The binder covered a surface of the Chryseobacterium lipoyl-binding domain-containing protein made of strands, adjoining loops and a short helical turn, with exposed hydrophobic side chains lying beside acidic ones. The binder was a nanobody (VHH) of 116 residues. No binding was measured, and every structure and outcome described here came from computation.

Target: MKIEEIRIPSMMGENVKVKKWYVKNNEMVKKNSLLVEIESGDFDMEINSNYSGKLKILLQEDSYGKTNDVLCTITY

Starting binder: QVQLQESGGGLVQAGGSLRLSCAASGNTSGIQAMGWYRQAPGKEREFVAGIKRTKANDADSVKGRFTISRDNAKNTVYLQMNSLKPEDTAVYYCAALSRIGVDMYWGQGTQVTVSS

Computed backbone of the complex, before any changes:
């Protein structure tokens, strides 16, 4: 059993809003599934899963995070 | 794999300009954003500017002086650096951000030296 952490990339900076989750906490997701959209000012990014497994959301929709904060984990 | 190749670095006097280029090759289909980072001697690598198709994000320290742009047809990003200062001296790295797991790919870097 392995845990993948998906973190806010440094390209997004230090004031990053979680705009929308397209999946639910504890959902089984597939590799390449669209997970979340995050934004910083006018700059937005979509993040897809790199593994198939169980998703745990650590930063909720409409909350703010910064570079290297964990958005979610995939247990696979 | 994605390969990134930087060019355009060099020596320039303070107040001058340089234009950096970064060409991406290989499997670029998952790349959602590209950008530039820099690392001065004795310092950590820091974000300079990034771009996704139509939108850019610049670091405060270079805002108004540096402009990032992209030629999507060529998978190439450019960094136009104006009003250069000695504090801009660093190795500049091209970076590409995958939408898959937010994996980051890096170039080998290009030296920019700004003399007073």
């Amino acid at each position: 059993m392995k845990i993948e952490e998906i973190r806010i990339p440094s390209m997004m900076g230090e004031n990053v809003k979680v705009k929308k989750w397209y999946v639910k906490n504890n959902e089984m997701v597939k590799k390449n599934s669209l997970l979340v959209e995050i934004e910083s000012g006018d700059f937005d990014m979509e993040i897809n899963s790199n593994y198939s497994g169980k998703l745990k959301i650590l930063l909720q929709e409409d909350s703010y995070g910064k570079t290297n904060d964990v958005l979610c984990t995939i247990t696979y | 794999q994605v390969q990134l190749q930087e060019s355009g670095g060099g020596l320039v006097q303070a107040g001058g300009s340089l234009r950096l280029s970064c060409a991406a090759s290989g499997n670029t289909s998952g790349i959602q954003a590209m950008g530039w980072y820099r690392q001065a001697p004795g310092k950590e690598r820091e974000f300079v500017a990034g771009i996704k198709r139509t939108k850019a994000n610049d670091a405060d320290s270079v805002k108004g002086r540096f402009t990032i742009s992209r030629d999507n047809a060529k998978n190439t990003v450019y960094l136009q650096m104006n009003s250069l200062k000695p504090e801009d001296t660093a190795v500049y790295y091209c970076a590409a951000l995958s939408r898959i797991g937010v994996d980051m790919y890096w170039g080998q870097g290009t030296q920019v030296t700004v003399s007073s």

Residues are numbered sequentially along each chain, without an antibody numbering scheme. At the start, the binder's CDR3 lay along the target's Ile47 to Asn50 and reached Pro9, CDR2 faced Asp42 to Asp44, and CDR1 met Met45 and Glu46. Framework residues Tyr37 and Phe47 of the binder covered the helical turn at the target's Ser10 and Met11. Each candidate was made from the best design so far, called the parent, and compared with it.

## Candidate 1: R99H

The binder's Arg99, in CDR3, rested against the target's Asn48 and formed both a backbone-to-backbone hydrogen bond and a further hydrogen bond with it. Introducing R99H decreased the predicted affinity. Histidine kept the backbone bond and the packing but lost the additional bond, probably because its short ring could not place a donor where arginine had.

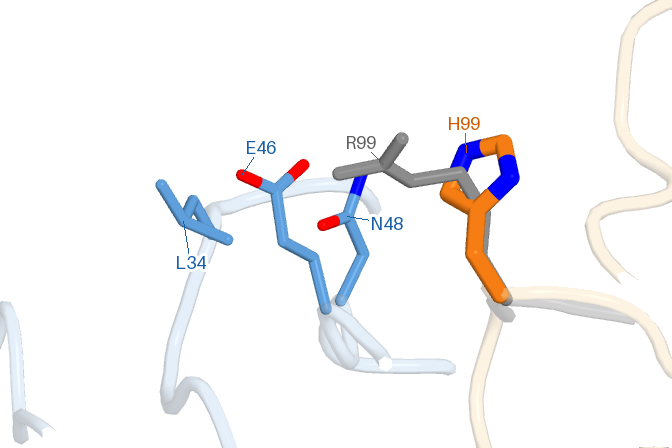
R99H beside the target's Leu34, Glu46 and Asn48, with the old side chain gray, the new one orange and target residues blue. Each close-up shows one of several predicted models, with close polar atoms joined by dashes; only those that persist from model to model count as bonds in the text.

## Candidate 2: G35D

Gly35, in the binder's CDR1, only grazed the target's Met11. Following G35D, the modelled complex was less stable. Aspartate pressed against Met11, while the binder's Tyr37 lost its hold on the target's Ser10 and Gln32 lost its bond to the Glu46 backbone. The added side chain may have crowded the methionine, and it put a charge against a nonpolar group.

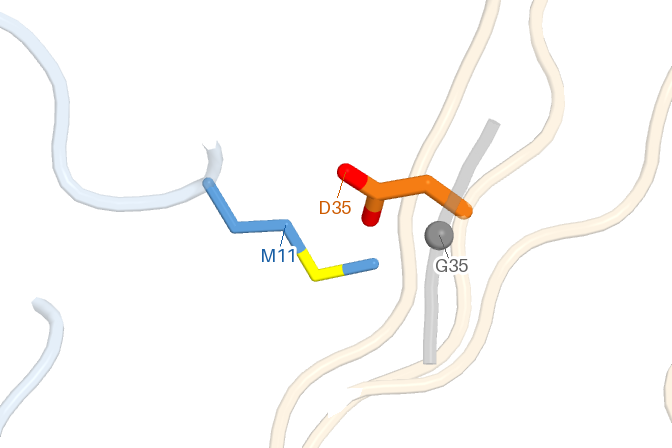
G35D with the target's Met11.

## Candidate 3: I51V

The binder's Ile51, in CDR2, had marginal contact with the target's Phe43. For the I51V variant, the binding prediction was a loss relative to the parent. Valine touched Phe43 just as lightly, so the contacts did not explain the result.

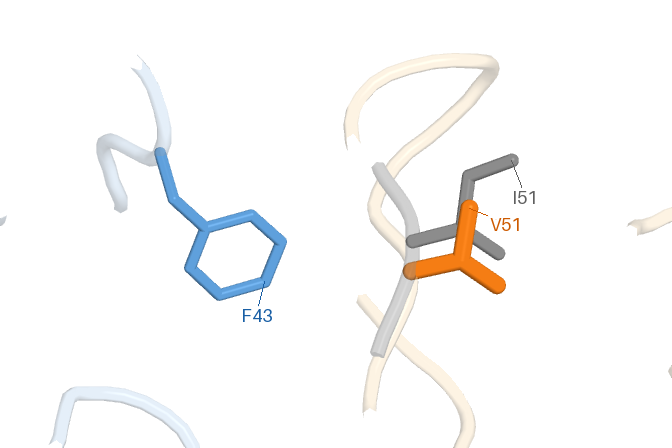
I51V with the target's Phe43.

## Candidate 4: G101Y/M104I

In the binder's CDR3, Gly101 made a backbone-to-backbone hydrogen bond with the target's Asn48, and Met104 brushed Met11. Introducing G101Y/M104I sharply decreased the predicted affinity. The binder could no longer be placed on the target with confidence, so there were no reliable new contacts to read. A tyrosine ring might have obstructed the close approach of the backbones, but the two replacements were not separated here.

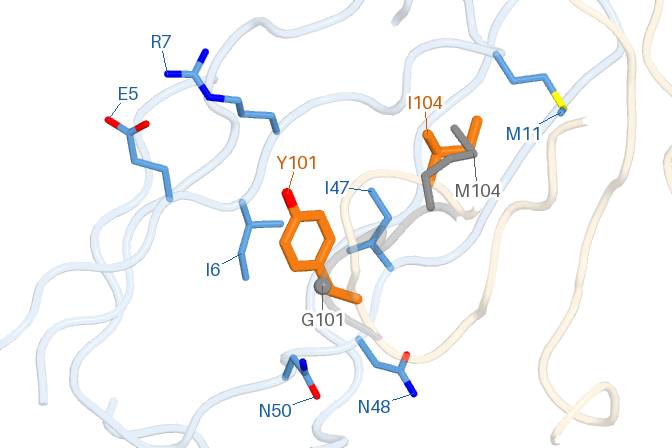
G101Y/M104I among target residues including Ile6, Met11, Ile47 and Asn48.

## Candidate 5: G35L

This replacement returned to the binder's Gly35, at the edge of the target's Met11. Following G35L, the modelled complex was much less stable. Leucine lay against Met11, but the binder's Tyr37 lost its bond to that residue's backbone and Lys55 no longer rested on the target's Asp42. Since charged and hydrophobic side chains both fared badly, lack of room seemed the likelier cause than polarity.

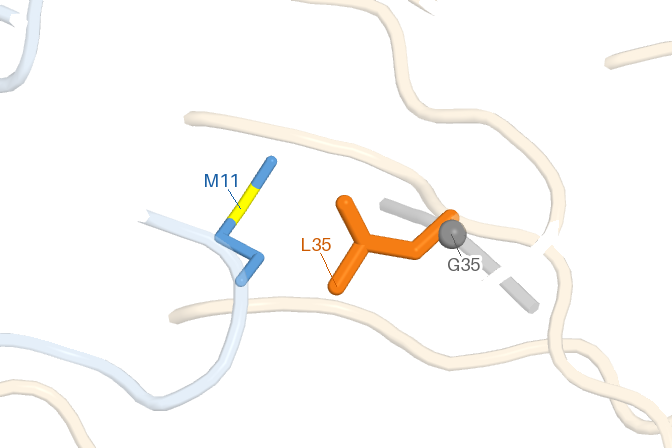
G35L with the target's Met11.

## Candidate 6: K55M/I100L

The binder's Lys55, in CDR2, lay against the target's Asp42 and hydrogen-bonded to its backbone, while Ile100, in CDR3, touched Asn48 and Asn50. Binding of the K55M/I100L variant was predicted to be about level with the parent, which was retained.

Methionine still touched Asp42 without the hydrogen bond, and leucine traded Asn48 for the target's Asn32. The binder's Tyr37 and Arg99 lost hydrogen bonds to Met11 and Asn48, respectively, and its Asp103 came near the like-charged Glu4 of the target. Both positions may have been tolerant, although opposing effects could have cancelled.

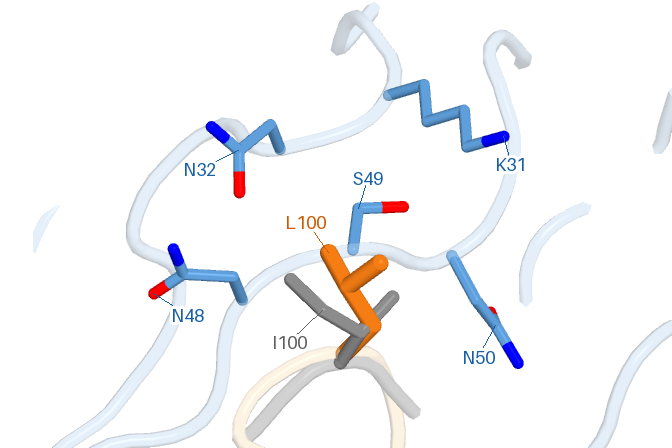
I100L near the target's Asn32, Asn48 and Asn50.

## Candidate 7: K52Y/L97V

Lys52, in the binder's CDR2, lay on the target's Phe43 and formed a salt bridge with Asp44. Leu97, in CDR3, sat against the hydrophobic patch of Pro9, Met11 and Met45. Introducing K52Y/L97V lowered the predicted affinity.

Valine kept the same partners. Tyrosine spread across Phe43, Asp44 and Met45 but gave up the salt bridge, and the binder's Asn57 lost its bond to the Met11 backbone. Removing a positive charge from this acidic stretch was a plausible cost, though the pairing left that unproven.

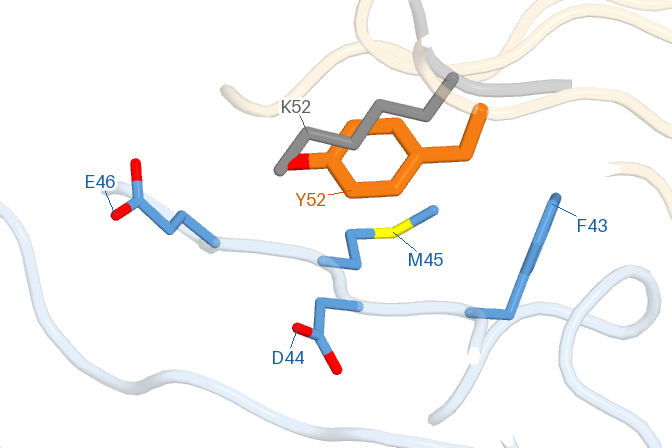
K52Y over the target's Phe43, Asp44, Met45 and Glu46.

## Candidate 8: A95G

The binder's Ala95, at the base of CDR3, only skimmed the target's Met11. Following A95G, the modelled complex was about equally stable, and the parent stayed. Glycine had no consistent target contact. The binder's Tyr37 loosened from Ser10 and Met11, and Arg99 lost a hydrogen bond to Asn48, so the alanine methyl and these contacts apparently mattered little in this setting.

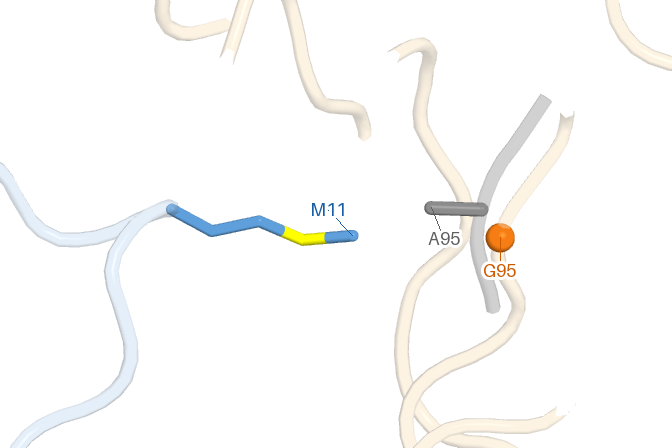
A95G with the target's Met11.

## Candidate 9: Q32F

Gln32, in the binder's CDR1, leaned on the target's Met45 and hydrogen-bonded to the backbone of Glu46. The Q32F variant was computed to bind less well than the parent. Phenylalanine kept the Met45 contact but had no polar group for the bond. The binder's Lys52 also lost its salt bridge with Asp44, and Tyr37 lost contacts with the helical turn. A new contact between Val102 and the target's Ile6 evidently did not compensate.

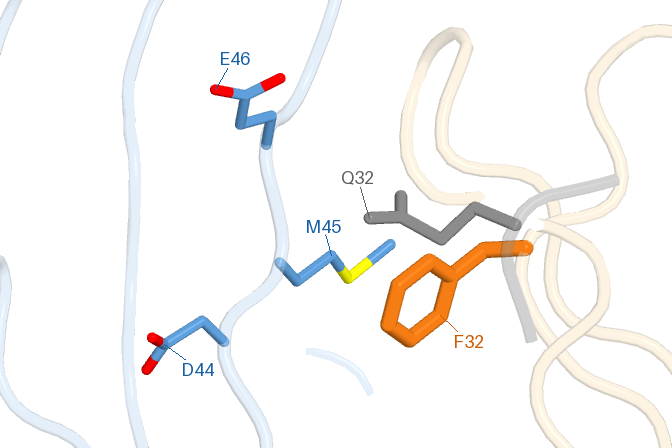
Q32F beside the target's Asp44, Met45 and Glu46.

## Candidate 10: V102A

The binder's Val102, in CDR3, sat against the target's Pro9 and Ile47. Introducing V102A increased the predicted affinity, and this candidate became the parent.

Alanine kept both partners, and the binder's Met104 now reached Pro9, suggesting that a smaller side chain let the loop settle more closely. The gain came even though the binder's Phe47 and Asn57 lost their contacts with the target's Met11 and Asp103 approached the target's Glu4.

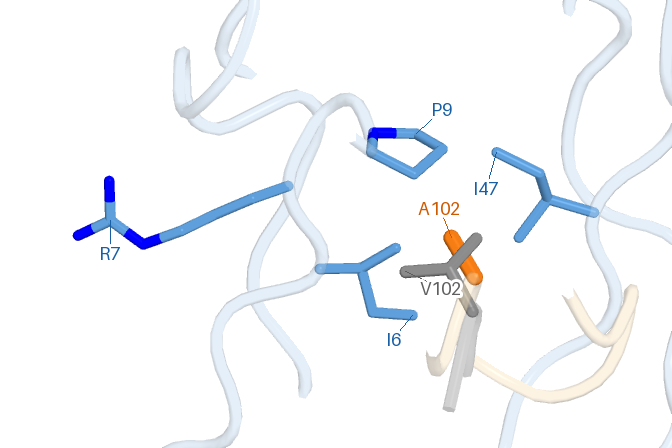
V102A among the target's Ile6, Arg7, Pro9 and Ile47.

## Candidate 11: A33P

Ala33, in the binder's CDR1, made glancing contact with the target's Met11. Following A33P, the modelled complex was far less stable. Proline touched both Met11 and Phe43, while the binder's Met104 left the target's Pro9. Proline restricts the backbone and removes its amide hydrogen, so distortion of the binder may have outweighed the added hydrophobic contact.

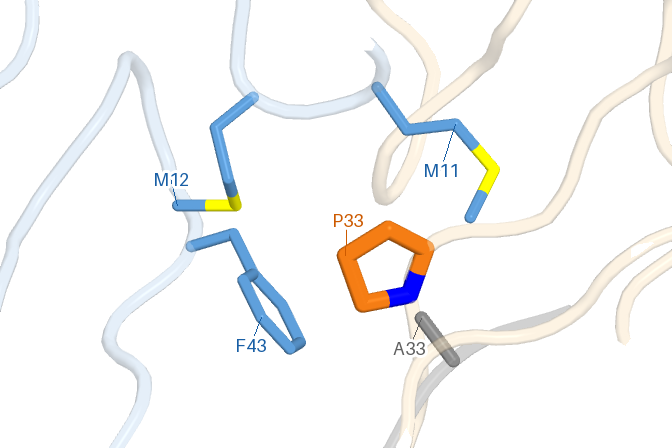
A33P near the target's Met11, Met12 and Phe43.

## Candidate 12: N57R

In the current parent, Asn57 of the binder's CDR2 no longer held any consistent contact with the target. For the N57R variant, the binding prediction was a gain, and the replacement was carried forward.

Arginine hydrogen-bonded to the backbone of the target's Met11 and lay against Phe43. The binder's Phe47 regained Met11, although Met104 lost Pro9. The long side chain probably restored what asparagine had done in the starting design by spanning a gap that asparagine no longer bridged.

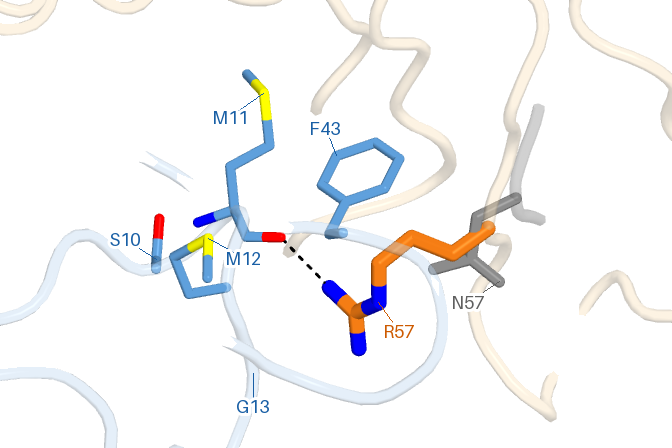
N57R with the target's Ser10 to Gly13 and Phe43.

## Candidate 13: K52R/L97V

The binder's Lys52 now touched the target's Phe43 and Asp44, holding the latter by a salt bridge and a hydrogen bond to its backbone. Leu97 still covered Pro9, Met11 and Met45. Introducing K52R/L97V raised the predicted affinity, and both replacements entered the parent.

Arginine kept the lysine's contacts, reached Met45 and added a salt bridge with Glu46. Valine kept the leucine's partners. The binder's Lys55 gained a salt bridge with Asp42, while Arg99 and Met104 lost packing against Glu46 and Met11, respectively. A broad guanidinium group serving neighbouring carboxylates was an attractive explanation, but neither replacement was tested alone.

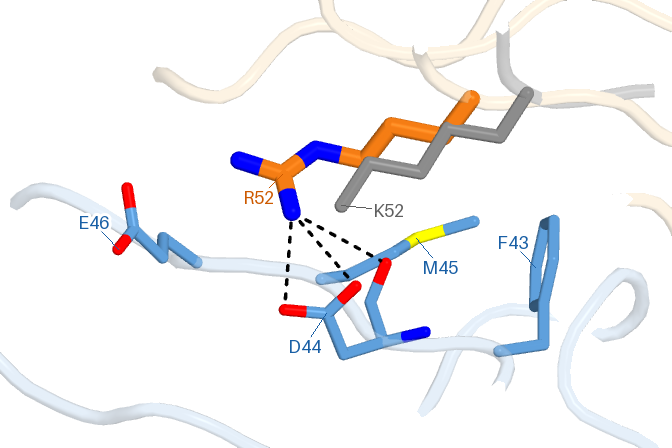
K52R over the target's Phe43, Asp44, Met45 and Glu46.

## Candidate 14: K55R

The binder's Lys55 rested on the target's Asp42 and Phe43 and formed a salt bridge with Asp42. Following K55R, the modelled complex was about as stable as before, and lysine was retained. Arginine exchanged those contacts for a hydrogen bond to the Asp42 backbone. Together with the earlier methionine variant, this suggested a position that accepted several long side chains.

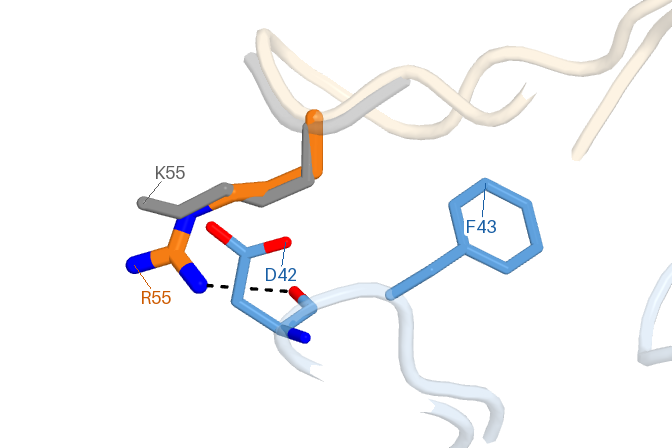
K55R beside the target's Asp42 and Phe43.

## Candidate 15: G101F

The binder's Gly101 still paired its backbone with that of the target's Asn48. Binding of the G101F variant was predicted to fall far below that of the parent. Phenylalanine contacted the target's Ile6 and Asn50, but the backbone bond disappeared. The binder's Ala102 left Ile47, and Lys55 lost its salt bridge. The ring probably pushed CDR3 out of its close fit along the strand.

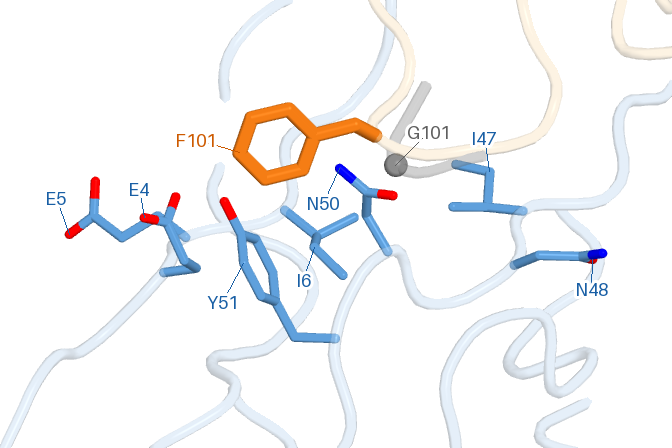
G101F among target residues including Ile6, Ile47, Asn48 and Asn50.

## Candidate 16: R57L

The binder's Arg57 bonded to the backbone of the target's Met11 and lay on Phe43. Introducing R57L greatly decreased the predicted affinity. Leucine kept the Phe43 contact but could not make the hydrogen bond, and extra packing elsewhere, against the target's Glu46 and Pro9, did not make up for it. This supported the inference that the position needed a polar tip as well as reach.

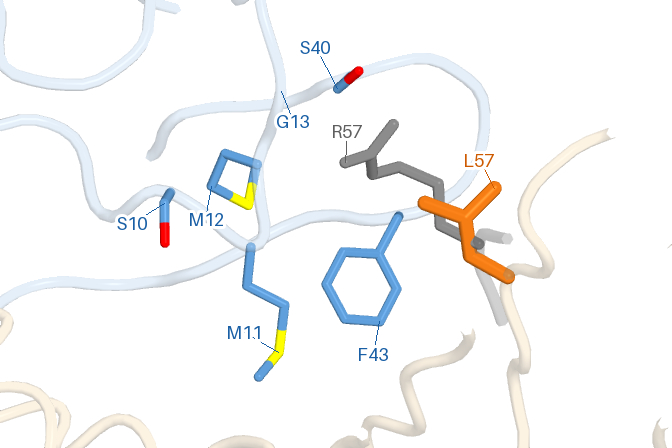
R57L near the target's Met11, Met12 and Phe43.

## Candidate 17: I51F/A56L

Ile51 and Ala56, both in the binder's CDR2, lay at the fringe of the target's Phe43. Following I51F/A56L, the modelled complex was less stable. Neither larger side chain gained a firmer hold on Phe43. The binder's Lys55 lost its salt bridge with Asp42, while Met104 regained Pro9. The added bulk may have shifted CDR2, but the loss could not be assigned to either replacement.

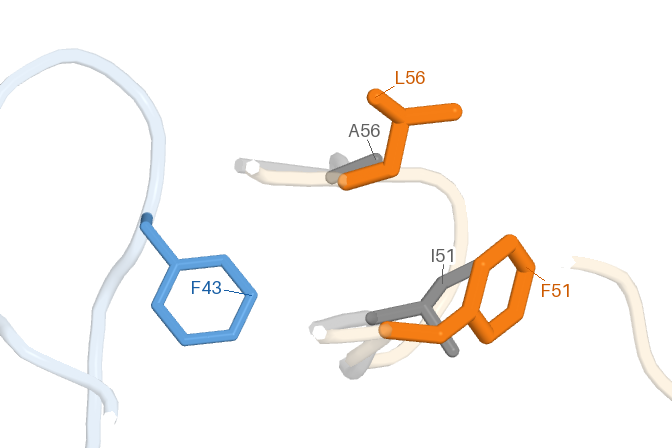
I51F/A56L with the target's Phe43.

## Candidate 18: R52K/A102I

The binder's Arg52 spanned the target's Phe43 to Glu46, with salt bridges to Asp44 and Glu46, while Ala102 touched Pro9 and Ile47. For the R52K/A102I variant, the binding prediction was a large loss relative to the parent.

Lysine kept only the Phe43 contact and the Asp44 salt bridge. Isoleucine kept the alanine's partners, but the binder's Val97 lost Pro9 and Lys55 lost its salt bridge. A shorter reach at position 52 and crowding at 102 both fitted the earlier results, though their shares were unknown.

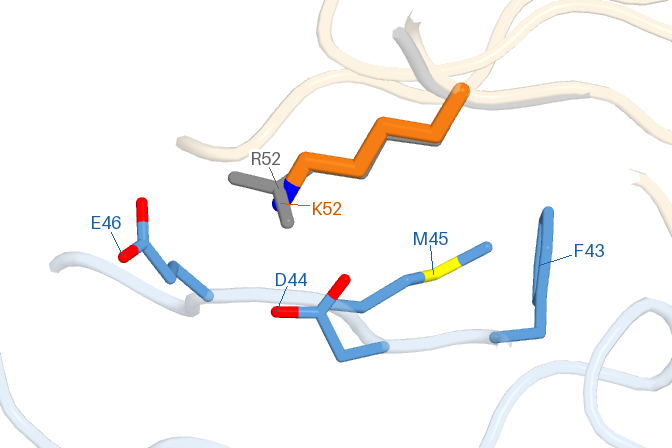
R52K over the target's Phe43, Asp44, Met45 and Glu46.

## Candidate 19: G101L

This replacement again concerned the binder's Gly101 and its backbone bond with the target's Asn48. Introducing G101L steeply decreased the predicted affinity. Leucine lost that bond and took over the contacts with the target's Pro9 and Ile47, while the binder's Ala102 lost both and Val97 lost Pro9. An aliphatic side chain thus seemed to displace the loop much as an aromatic one had.

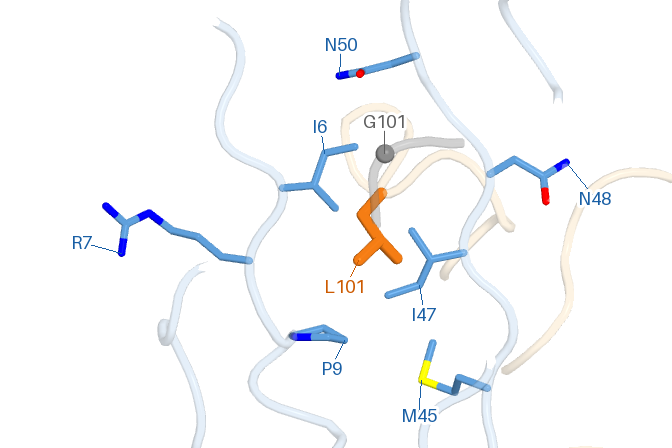
G101L among target residues including Pro9, Ile47 and Asn48.

## The resulting design

The best design was candidate 13, carrying K52R/N57R/L97V/V102A. It was predicted to bind far better than the starting nanobody, with a confidently modelled interface.

Final binder: QVQLQESGGGLVQAGGSLRLSCAASGNTSGIQAMGWYRQAPGKEREFVAGIRRTKARDADSVKGRFTISRDNAKNTVYLQMNSLKPEDTAVYYCAAVSRIGADMYWGQGTQVTVSS

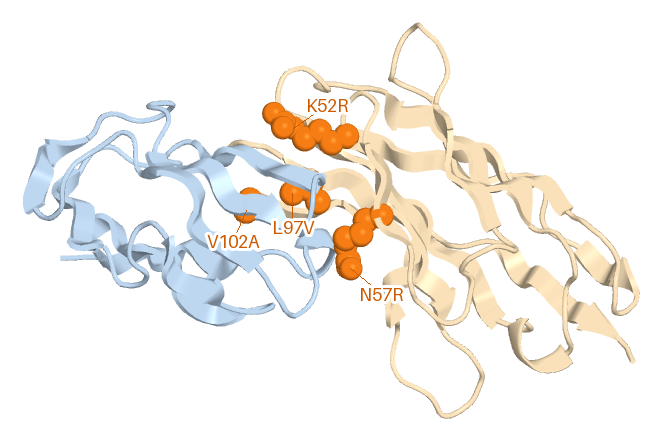
The whole final complex, with the target pale blue, the binder pale orange and side chains that differ from the start shown as orange spheres.

## What the predictions favored

Along the target's Ile47 and Asn48, the predictions favored a close backbone fit, with glycine at binder position 101, alanine over valine at 102 and arginine over histidine at 99. The hydrophobic patch of Pro9, Met11 and Met45 was covered by either leucine or valine at 97, with the binder's Tyr37 and Phe47 holding the helical turn.

Across the target's Asp42 to Glu46, the favored design used long, positively charged side chains. The binder's Arg52 bridged to Asp44 and Glu46, although its benefit was seen only alongside L97V, and Arg99 also paired with Glu46. Arg57 linked Phe43 to the Met11 backbone, and Gln32 supplied a hydrogen bond to the Glu46 backbone. Positions 55, 95 and 100 appeared more forgiving. The binder's Asp103 remained near the target's Glu4, a possible repulsion that was never tested directly.

The predictions argued against bulky side chains at binder positions 35 and 101, proline at 33, changes to Ile51, and nonpolar replacements for the hydrogen-bonding residues at 32 and 57. Added hydrophobic contact was repeatedly disfavored when it came at the cost of bonds to the target's backbone.